# Reading the interface between a minibinder and a YceI family protein

The surface this binder covered combined an exposed stretch of backbone, a hydrophobic patch, and a region rich in lysine and arginine. It belongs to a YceI family protein from Sphingobacteriaceae. The 72-residue minibinder met it with a strand, two helices and a long, partly acidic loop.

Target sequence: MKTLNIKSLSLLFFFLTILIHRVDAQDKIKVIGNKPRFGSSNSSFSATKGHQVGIKMNAGRKSVQLLKLNFGVDNRNTDSLKFKVNIFEFKGEQPGENLATNAIIAAMPPGKNRLDVDLSKFNIITKGEILVAIEFLGAQEISSPSFNIGLFNGGTYRYEGAEWKKMPIAGIDFNVLVKKIK

Starting binder sequence: QPKYNFRIDLQAMLKELDDDDYDSYYSSDDDDDDYGGYNRRPNYTREERLRILRSFYEIFQSGGDDSVEITQ

This is the structural model for those sequences.
Amino acid sequence: MKTLNIKSLSLLFFFLTILIHRVDAQDKIKVIGNKPRFGSSNSSFSATKGHQVGIKMNAGRKSVQLLKLNFGVDNRNTDSLKFKVNIFEFKGEQPGENLATNAIIAAMPPGKNRLDVDLSKFNIITKGEILVAIEFLGAQEISSPSFNIGLFNGGTYRYEGAEWKKMPIAGIDFNVLVKKIK
Amino acid sequence: QPKYNFRIDLQAMLKELDDDDYDSYYSSDDDDDDYGGYNRRPNYTREERLRILRSFYEIFQSGGDDSVEITQ
């Protein structure tokens, strides 16, 4: 009976380690949502507490993990605006379950910025159509922030406590970095 | 006073009419739309885009819940 020597076992483990890293490096990163916009198109939306603004995105037929939300906004208030990121299942122009089961809290500082919100630690895995929205957590009497928009990119959905309404044609440049899972 | 505060820059809208915004993702994925991508713009002609934008502007100016400000 032949026994494996330590050098052969070490080489096998080394190749397995390399192979595992190659598989991870082949996982593809993609961006869903609207293309980032840097021009002068913008639109303000209400930032009253509980109001939401979002866009529809297609996460595809296979599962993805949400990694990072990015968008352009000009907060004309002197204080930061706190918000919560909501990720809704979206079917028939109706939001369903909120896939963000733990609160994803972020803030937009005063002035014109592109913001990044880390989603990766919330382990959100989804497919199909979703609505990616932010919900304002601030006070009632605040100036509306102005968002970067594109045209002919699916429009913007807004919620003011009763129903979701769609602003057709002009969509906020919300975009989400995703990792392919299956 | 409008319920929502929307401000749209006309010059930005006009620039978007002339922008060739076709996404380079179209041909490079191993299986189109399996893992999503950027939201695609409809393949409208310039004349069609103008008609749609006029209709959008008229809706918001004539009776929408929102204001539209057009700047030169």
């Amino acid at each position: 009976m032949k026994t494996l020597n330590i050098k052969s076992l070490s080489l096998l483990f080394f190749f397995l380690t390399i192979l595992i890293h190659r598989v991870d490096a082949q996982d593809k990163i993609k961006v869903i949502g609207n293309k980032p916009r840097f021009g002068s198109s913008n639109s303000s939306f209400s930032a009253t507490k509980g109001h939401q603004v979002g866009i529809k995105m297609n996460a595809g037929r296979k599962s993805v993990q949400l990694l990072k939300l990015n968008f352009g906004v000009d907060n004309r208030n002197t204080d930061s605006l706190k918000f919560k990121v909501n990720i809704f299942e979206f079917k028939g122009e109706q939001p369903g379950e909120n896939l963000a089961t733990n609160a994803i809290i972020a803030a937009m500082p005063p002035g014109k910025n592109r913001l990044d919100v880390d989603l990766s630690k919330f382990n959100i895995i989804t497919k199909g159509e979703i609505l990616v929205a932010i919900e304002f957590l601030g006070a009632q009497e605040i100036s509306s922030p102005s968002f970067n928009i594109g045209l002919f990119n699916g429009g913007t959905y807004r919620y003011e406590g009763a129903e979701w309404k769609k602003m057709p044609i002009a969509g906020i440049d919300f975009n989400v970095l995703v990792k392919k899972i299956k | 006073q409008p319920k929502y505060n929307f401000r749209i820059d006309l010059q930005a809208m006009l620039k978007e009419l002339d922008d060739d915004d076709y996404d380079s993702y179209y041909s490079s994925d191993d299986d189109d739309d399996d893992y999503g991508g950027y939201n695609r713009r409809p393949n409208y002609t310039r004349e069609e885009r103008l008609r749609i934008l006029r209709s959008f502007y008229e809706i918001f100016q004539s009776g929408g819940d929102d204001s539209v400000e057009i700047t030169q």

All structures and binding effects here were computed, not measured. Each trial was built on, and compared with, the best design up to that point, called the reference.

## Trial 1: D33N

With D33N, predicted association with the target seemed to hold. Binder Asp33, in the acidic loop, had no lasting contact, whereas Asn33 formed a main-chain hydrogen bond with target Arg61. Binder Asp31 and Asp32 also gained salt bridges to target Lys180 and Lys30, respectively. The added contacts brought no clear benefit, and the starting design remained the reference.

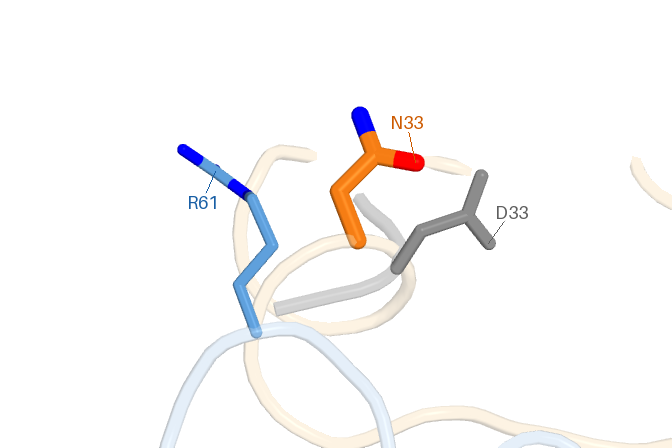
D33N beside target Arg61, with the old side chain gray, the new one orange and the target blue. These views use one predicted model apiece and draw its polar contacts as dashes; the text follows the consensus of the predictions, so the two can differ.

## Trial 2: Y4W + F56Y

The computed verdict on Y4W + F56Y was an equivalent binder. In the binder's first strand, Tyr4 had rested against target Arg158 and hydrogen-bonded to Glu160. Trp4 lost that bond but spread over target Phe45, Arg158 and Met167. In the second helix, Tyr56 kept the phenylalanine's contact with target Ile169 but not Met167. Gains and losses may have cancelled, and neither substitution was kept.

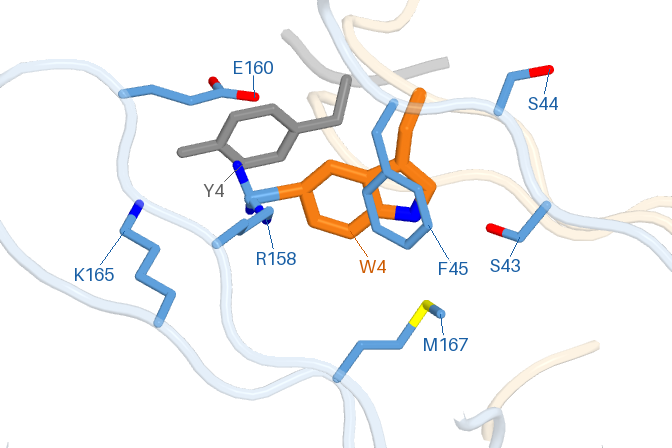
Y4W among target residues including Phe45, Arg158, Glu160 and Met167.

## Trial 3: Y22K

Y22K was predicted to be probably tighter than the reference. Tyr22, in the binder's first helix, had only grazed target Lys35, and Lys22 had no stable partner. The contact changes lay elsewhere: binder Glu16 settled against target Arg37, binder Leu17 reached target Phe152, and binder Asp20 paired with target Lys35, while binder Ile52 left target Ile169. The benefit was plausibly indirect, through better seating of the first helix. This variant became the reference.

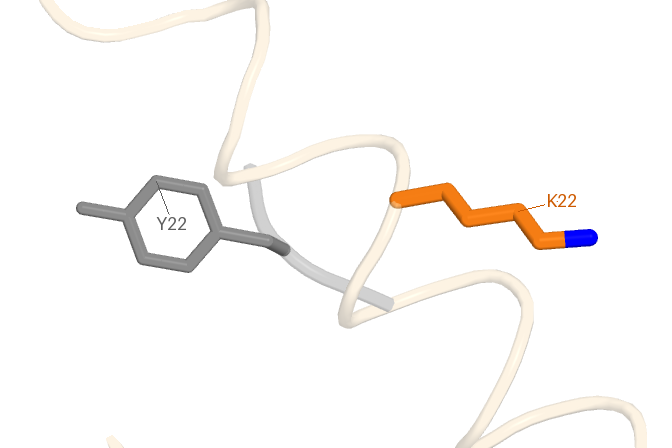
Y22K, with the old binder overlaid on the new pose and no target residue near enough to draw.

## Trial 4: L17M + R40E

Following L17M + R40E, modelled binding was essentially unaltered. Binder Met17 kept the leucine's contact with target Phe152 and also reached Leu151. Binder loop position 40 only brushed target Phe152 as either arginine or glutamate, which may be why the charge reversal was tolerated. The pair was dropped.

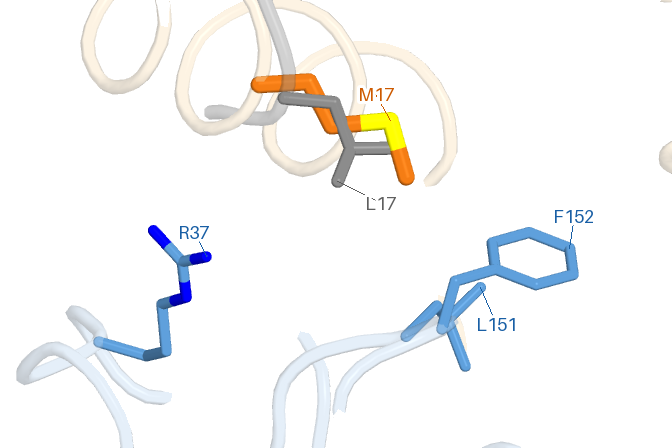
L17M with target Arg37, Leu151 and Phe152.

## Trial 5: R7H

The predicted effect of R7H on binding was neutral. At this position in the binder's first strand, both residues made a main-chain hydrogen bond with target Asn42. Such pairing does not directly involve the side chain, which probably explains the indifference. Arg7 stayed.

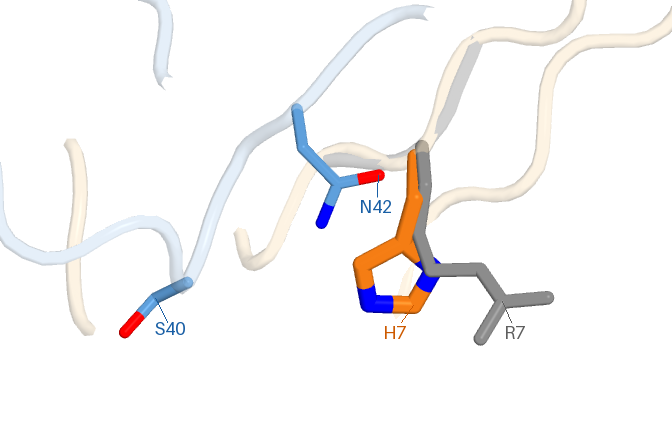
R7H near target Ser40 and Asn42.

## Trial 6: D23F

With D23F, the modelled association appeared unchanged. Asp23 in the binder's first helix had skimmed target Lys35, while Phe23 lay against it. A ring can cover a lysine's aliphatic stem, but here that apparently added little, and the substitution was not retained.

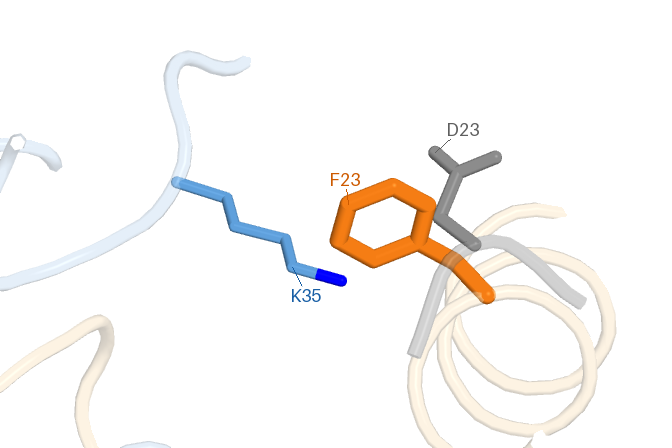
D23F next to target Lys35.

## Trial 7: F56Y

For F56Y alone, the prediction was an equivalent binder. Phenylalanine and tyrosine at this second-helix position both sat against target Pro168 and Ile169. The shared ring seemed to do the work, with no hydrogen bond to the target from the added hydroxyl. The reference kept Phe56.

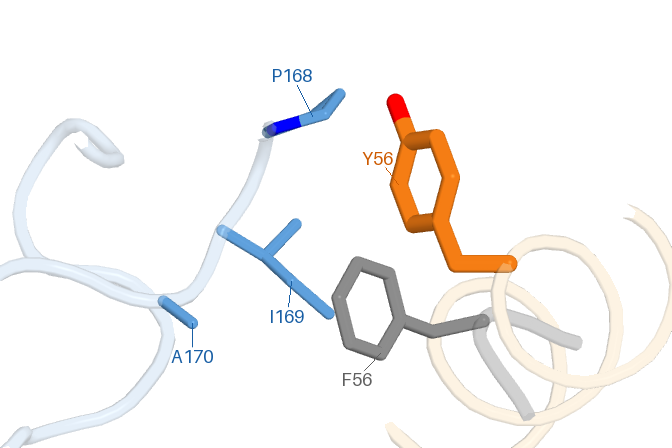
F56Y with target Pro168, Ile169 and Ala170.

## Trial 8: D34E + R49A

D34E + R49A came out as probably tighter than the reference in the predictions. In the binder's loop, Glu34 preserved the main-chain bonds to target Arg61 and Lys62, along with the packing and salt bridge to Lys62, but lost the salt bridge to Arg61. In the second helix, Ala49 still touched target Phe152, as Arg49 had.

Binder Asp33 gained a main-chain bond to target Arg61. Meanwhile, binder Tyr35 lost its hydrogen bond to the backbone of target Ile181, and binder Leu53 left target Leu151 and Phe152. Removing a bulky cation near a basic surface could have helped, as could a reseated loop, but neither substitution was tested alone. Both were carried forward.

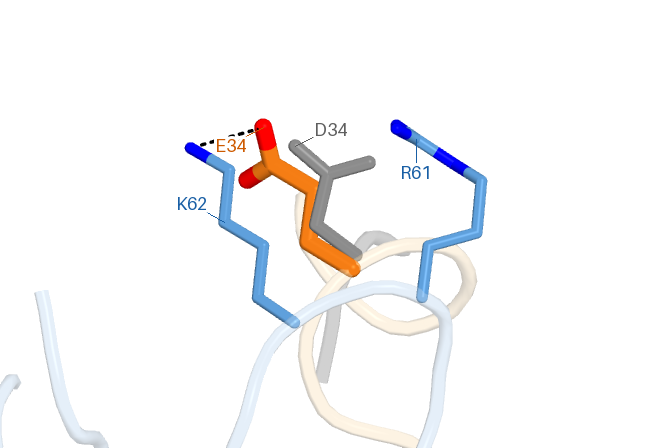
D34E beside target Arg61 and Lys62.

## Trial 9: M13F

Following M13F, predicted binding stayed about the same. Met13 in the binder's first helix had contacted target Leu151, and Phe13 covered Phe152 as well. Binder Pro42 and Leu53 also joined this patch. However, binder Arg7 approached the like-charged target Arg76, and binder Asp20 lost its packing against target Lys35, possibly offsetting the gains. Met13 was retained.

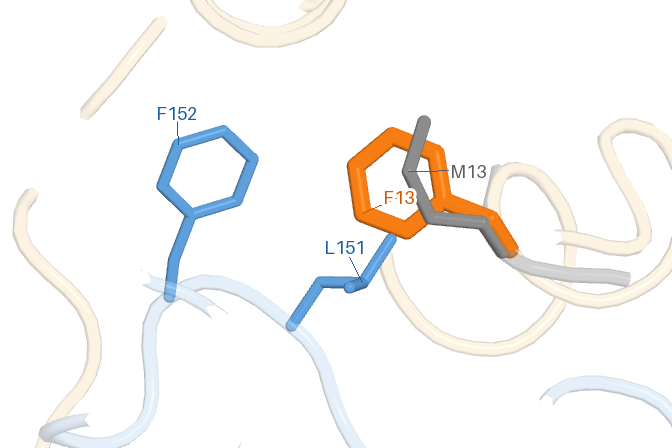
M13F with target Leu151 and Phe152.

## Trial 10: A12N

The computed effect of A12N was neutral. Ala12, in the binder's first helix, had scarcely reached target Ser40, whereas Asn12 hydrogen-bonded to it, as did binder Asp9. Binder Phe56 gained contact with target Met167, and binder Tyr4 left target Arg158. Surface hydrogen bonds compete with water, which may have limited their worth. The reference was unchanged.

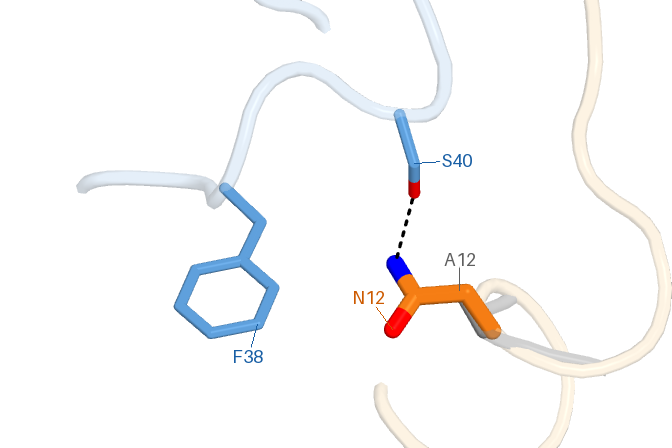
A12N near target Phe38 and Ser40.

## Trial 11: D31E

With D31E, predicted association seemed to hold steady. Binder loop residue Asp31 had formed salt bridges with target Lys30 and Lys180. The longer Glu31 kept the Lys180 bridge but simply lay against Lys30. This looked like an even trade and was not adopted.

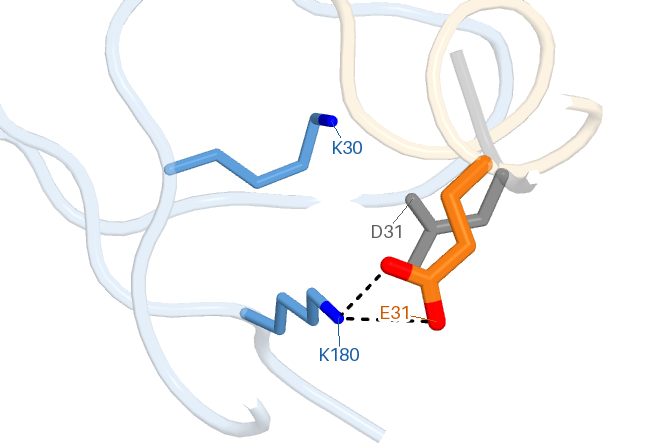
D31E with target Lys30 and Lys180.

## Trial 12: D29E

The modelled verdict on D29E was an equivalent binder. Either acid at this loop position paired with target Lys30, suggesting that the flexible lysine could accommodate both lengths. Binder Asp20 lost packing against target Lys35 without evident cost. Asp29 stayed.

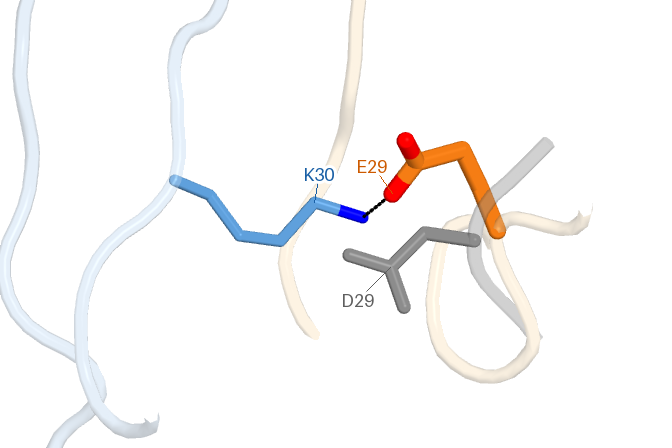
D29E beside target Lys30.

## Trial 13: D29Y

D29Y was probably indistinguishable from the reference in predicted binding. Binder Tyr29 gave up the salt bridge to target Lys30 and found no lasting replacement. That bridge therefore seemed dispensable, perhaps because neighboring binder acids could serve the same lysine. The substitution was set aside.

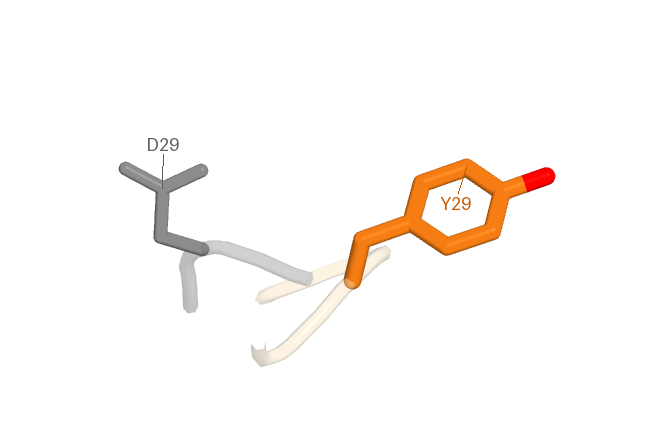
D29Y, with the old binder superimposed on the new pose and no target residue within drawing distance.

## Trial 14: D9Y + F56Y

Following D9Y + F56Y, predicted binding was reduced. Asp9 in the binder's first strand had nestled against target Ser40 and made a backbone hydrogen bond with Ser41, but Tyr9 held neither. Binder Tyr56 kept target Ile169 and lost Pro168.

The binder also shifted on the target. Its Leu17, Ile52 and Leu53 gained hydrophobic contacts, while its Tyr4 lost packing with target Phe45 and Arg158 and the hydrogen bond to Glu160. Because F56Y alone had been neutral on an earlier reference, a bulky Tyr9 dislodging the strand is the likelier explanation, though D9Y was never isolated. Both were discarded.

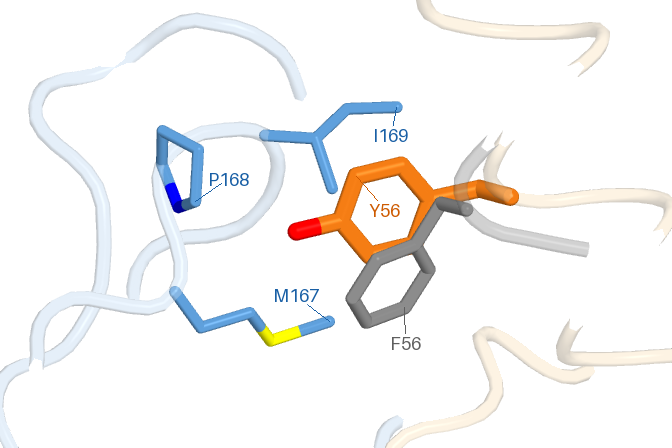
F56Y near target Met167, Pro168 and Ile169, with the old binder overlaid on the new pose.

## Trial 15: D66F

The predicted effect of D66F on binding was favorable. Asp66, in the binder's second strand, had formed a salt bridge with target Arg158. Phe66 instead lay against target Phe45 and Met167, and binder Asp65 took over the bridge. Binder Phe60 also reached target Met167, while binder Tyr4 left target Arg158. The design thus appeared to bury more nonpolar surface without sacrificing the charge pairing. It became the reference.

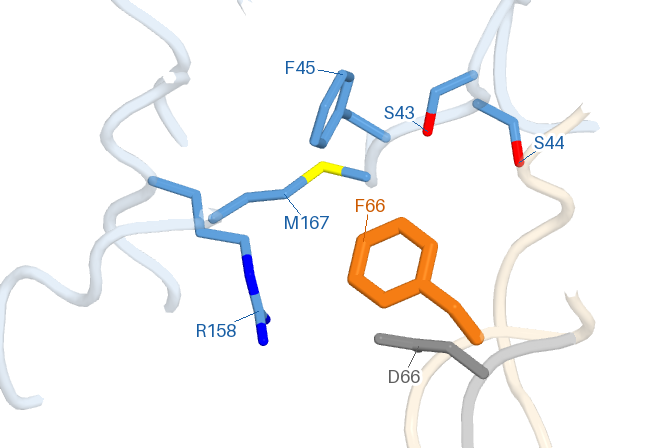
D66F among target residues including Phe45, Arg158 and Met167.

## Trial 16: D19E + D33E

With D19E + D33E, computed association seemed much the same. Position 19 in the binder's first helix had no persistent contact with either acid. In the loop, Glu33 kept the main-chain bond to target Arg61 and added a salt bridge to it, perhaps too exposed to solvent to matter. Neither substitution was kept.

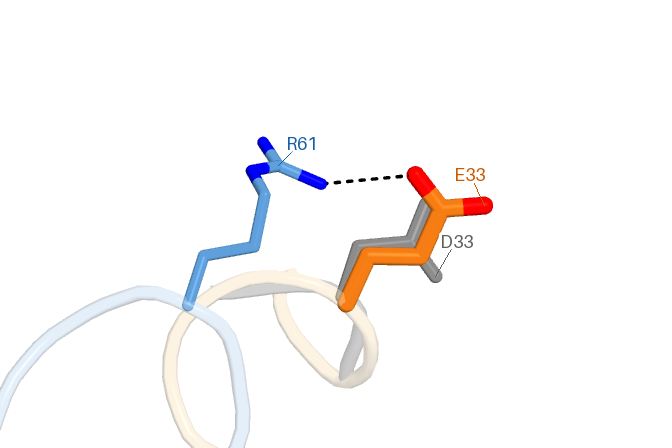
D33E next to target Arg61.

## Trial 17: F60E

For F60E, the predicted verdict was an improved binder. Phe60 in the second helix had touched target Met167, while Glu60 had no stable target contact. Binder Phe6 left target Ser43 and gained Leu151 and Ile169, and binder Glu16 lost its salt bridge to target Arg37. The contacts at position 60 do not explain the result, although removing one ring may have let Phe6 settle into the hydrophobic patch. F60E was carried forward.

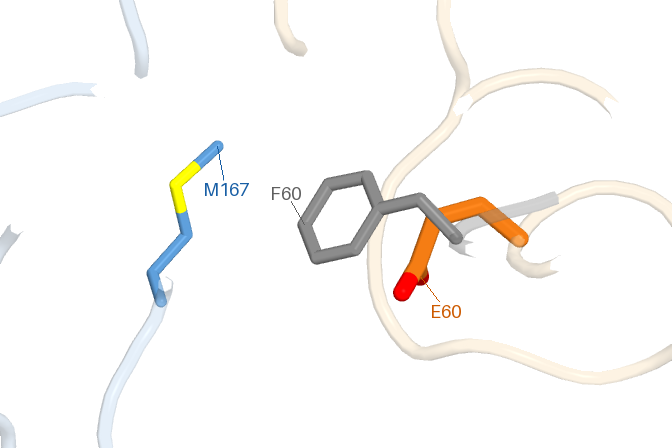
F60E with target Met167.

## Trial 18: D33Y

D33Y was predicted to be probably no different from the reference. Binder Tyr33 kept the main-chain bond to target Arg61 and also leaned against that residue, while binder Gly37 gained a main-chain bond to target Gly33. Asparagine, glutamate and tyrosine had now all been tolerated at binder position 33, suggesting that its backbone mattered more than its side chain. Asp33 stayed.

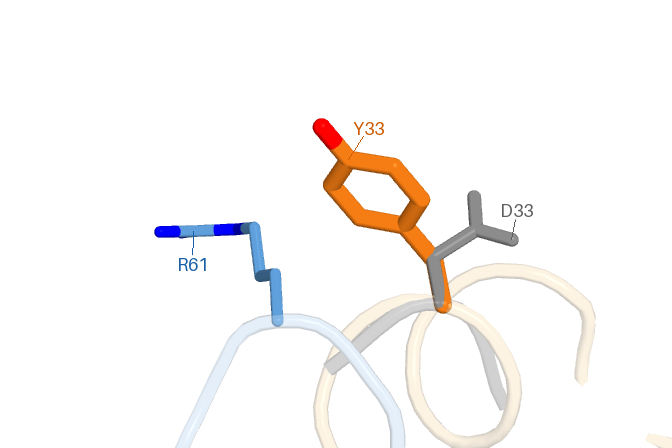
D33Y beside target Arg61.

## The final design: Y22K + D34E + R49A + F60E + D66F

The best design overall came from trial 17. Its predicted binding was far better than that of the starting design, and its interface was modelled with confidence.

Final binder sequence: QPKYNFRIDLQAMLKELDDDDKDSYYSSDDDDDEYGGYNRRPNYTREEALRILRSFYEIEQSGGDFSVEITQ

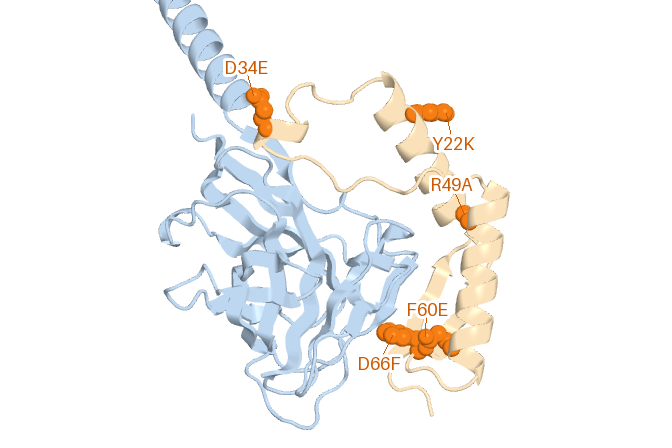
The final complex, with the target pale blue, the binder pale orange and side chains that differ from the start as orange spheres.

## What this target wants from a binder

The predictions favored a binder strand paired along target Ser41 to Ser44, through backbone bonds at binder positions 5, 7 and 9. An aromatic residue suited binder position 4, near target Phe45 and Glu160, and the small, polar Asp9 fitted beside target Ser40.

The hydrophobic surface called for well-placed nonpolar side chains. Binder Phe6, Ile8 and Met13 covered target Leu151, while binder Leu17, Tyr44, Ala49 and Ile52 gathered around target Phe152. Binder Phe6 and Phe56 met target Met167 and Ile169. The clearest direct gain was binder Phe66 against target Phe45 and Met167, with an acid at binder position 65 for target Arg158.

The basic region suited an acidic loop at binder positions 29 to 34, facing target Lys30, Arg61, Lys62 and Lys180, although the individual acids at 29 and 33 seemed replaceable. Binder Tyr35, Tyr38 and Asn39 added packing and hydrogen bonds but were never varied.

The predictions argued, tentatively, against bulk at binder position 9, and preferred lysine at 22 and glutamate at 60 to the original aromatics. They also gave little reason to chase isolated surface salt bridges or hydrogen bonds, which repeatedly left predicted binding unchanged.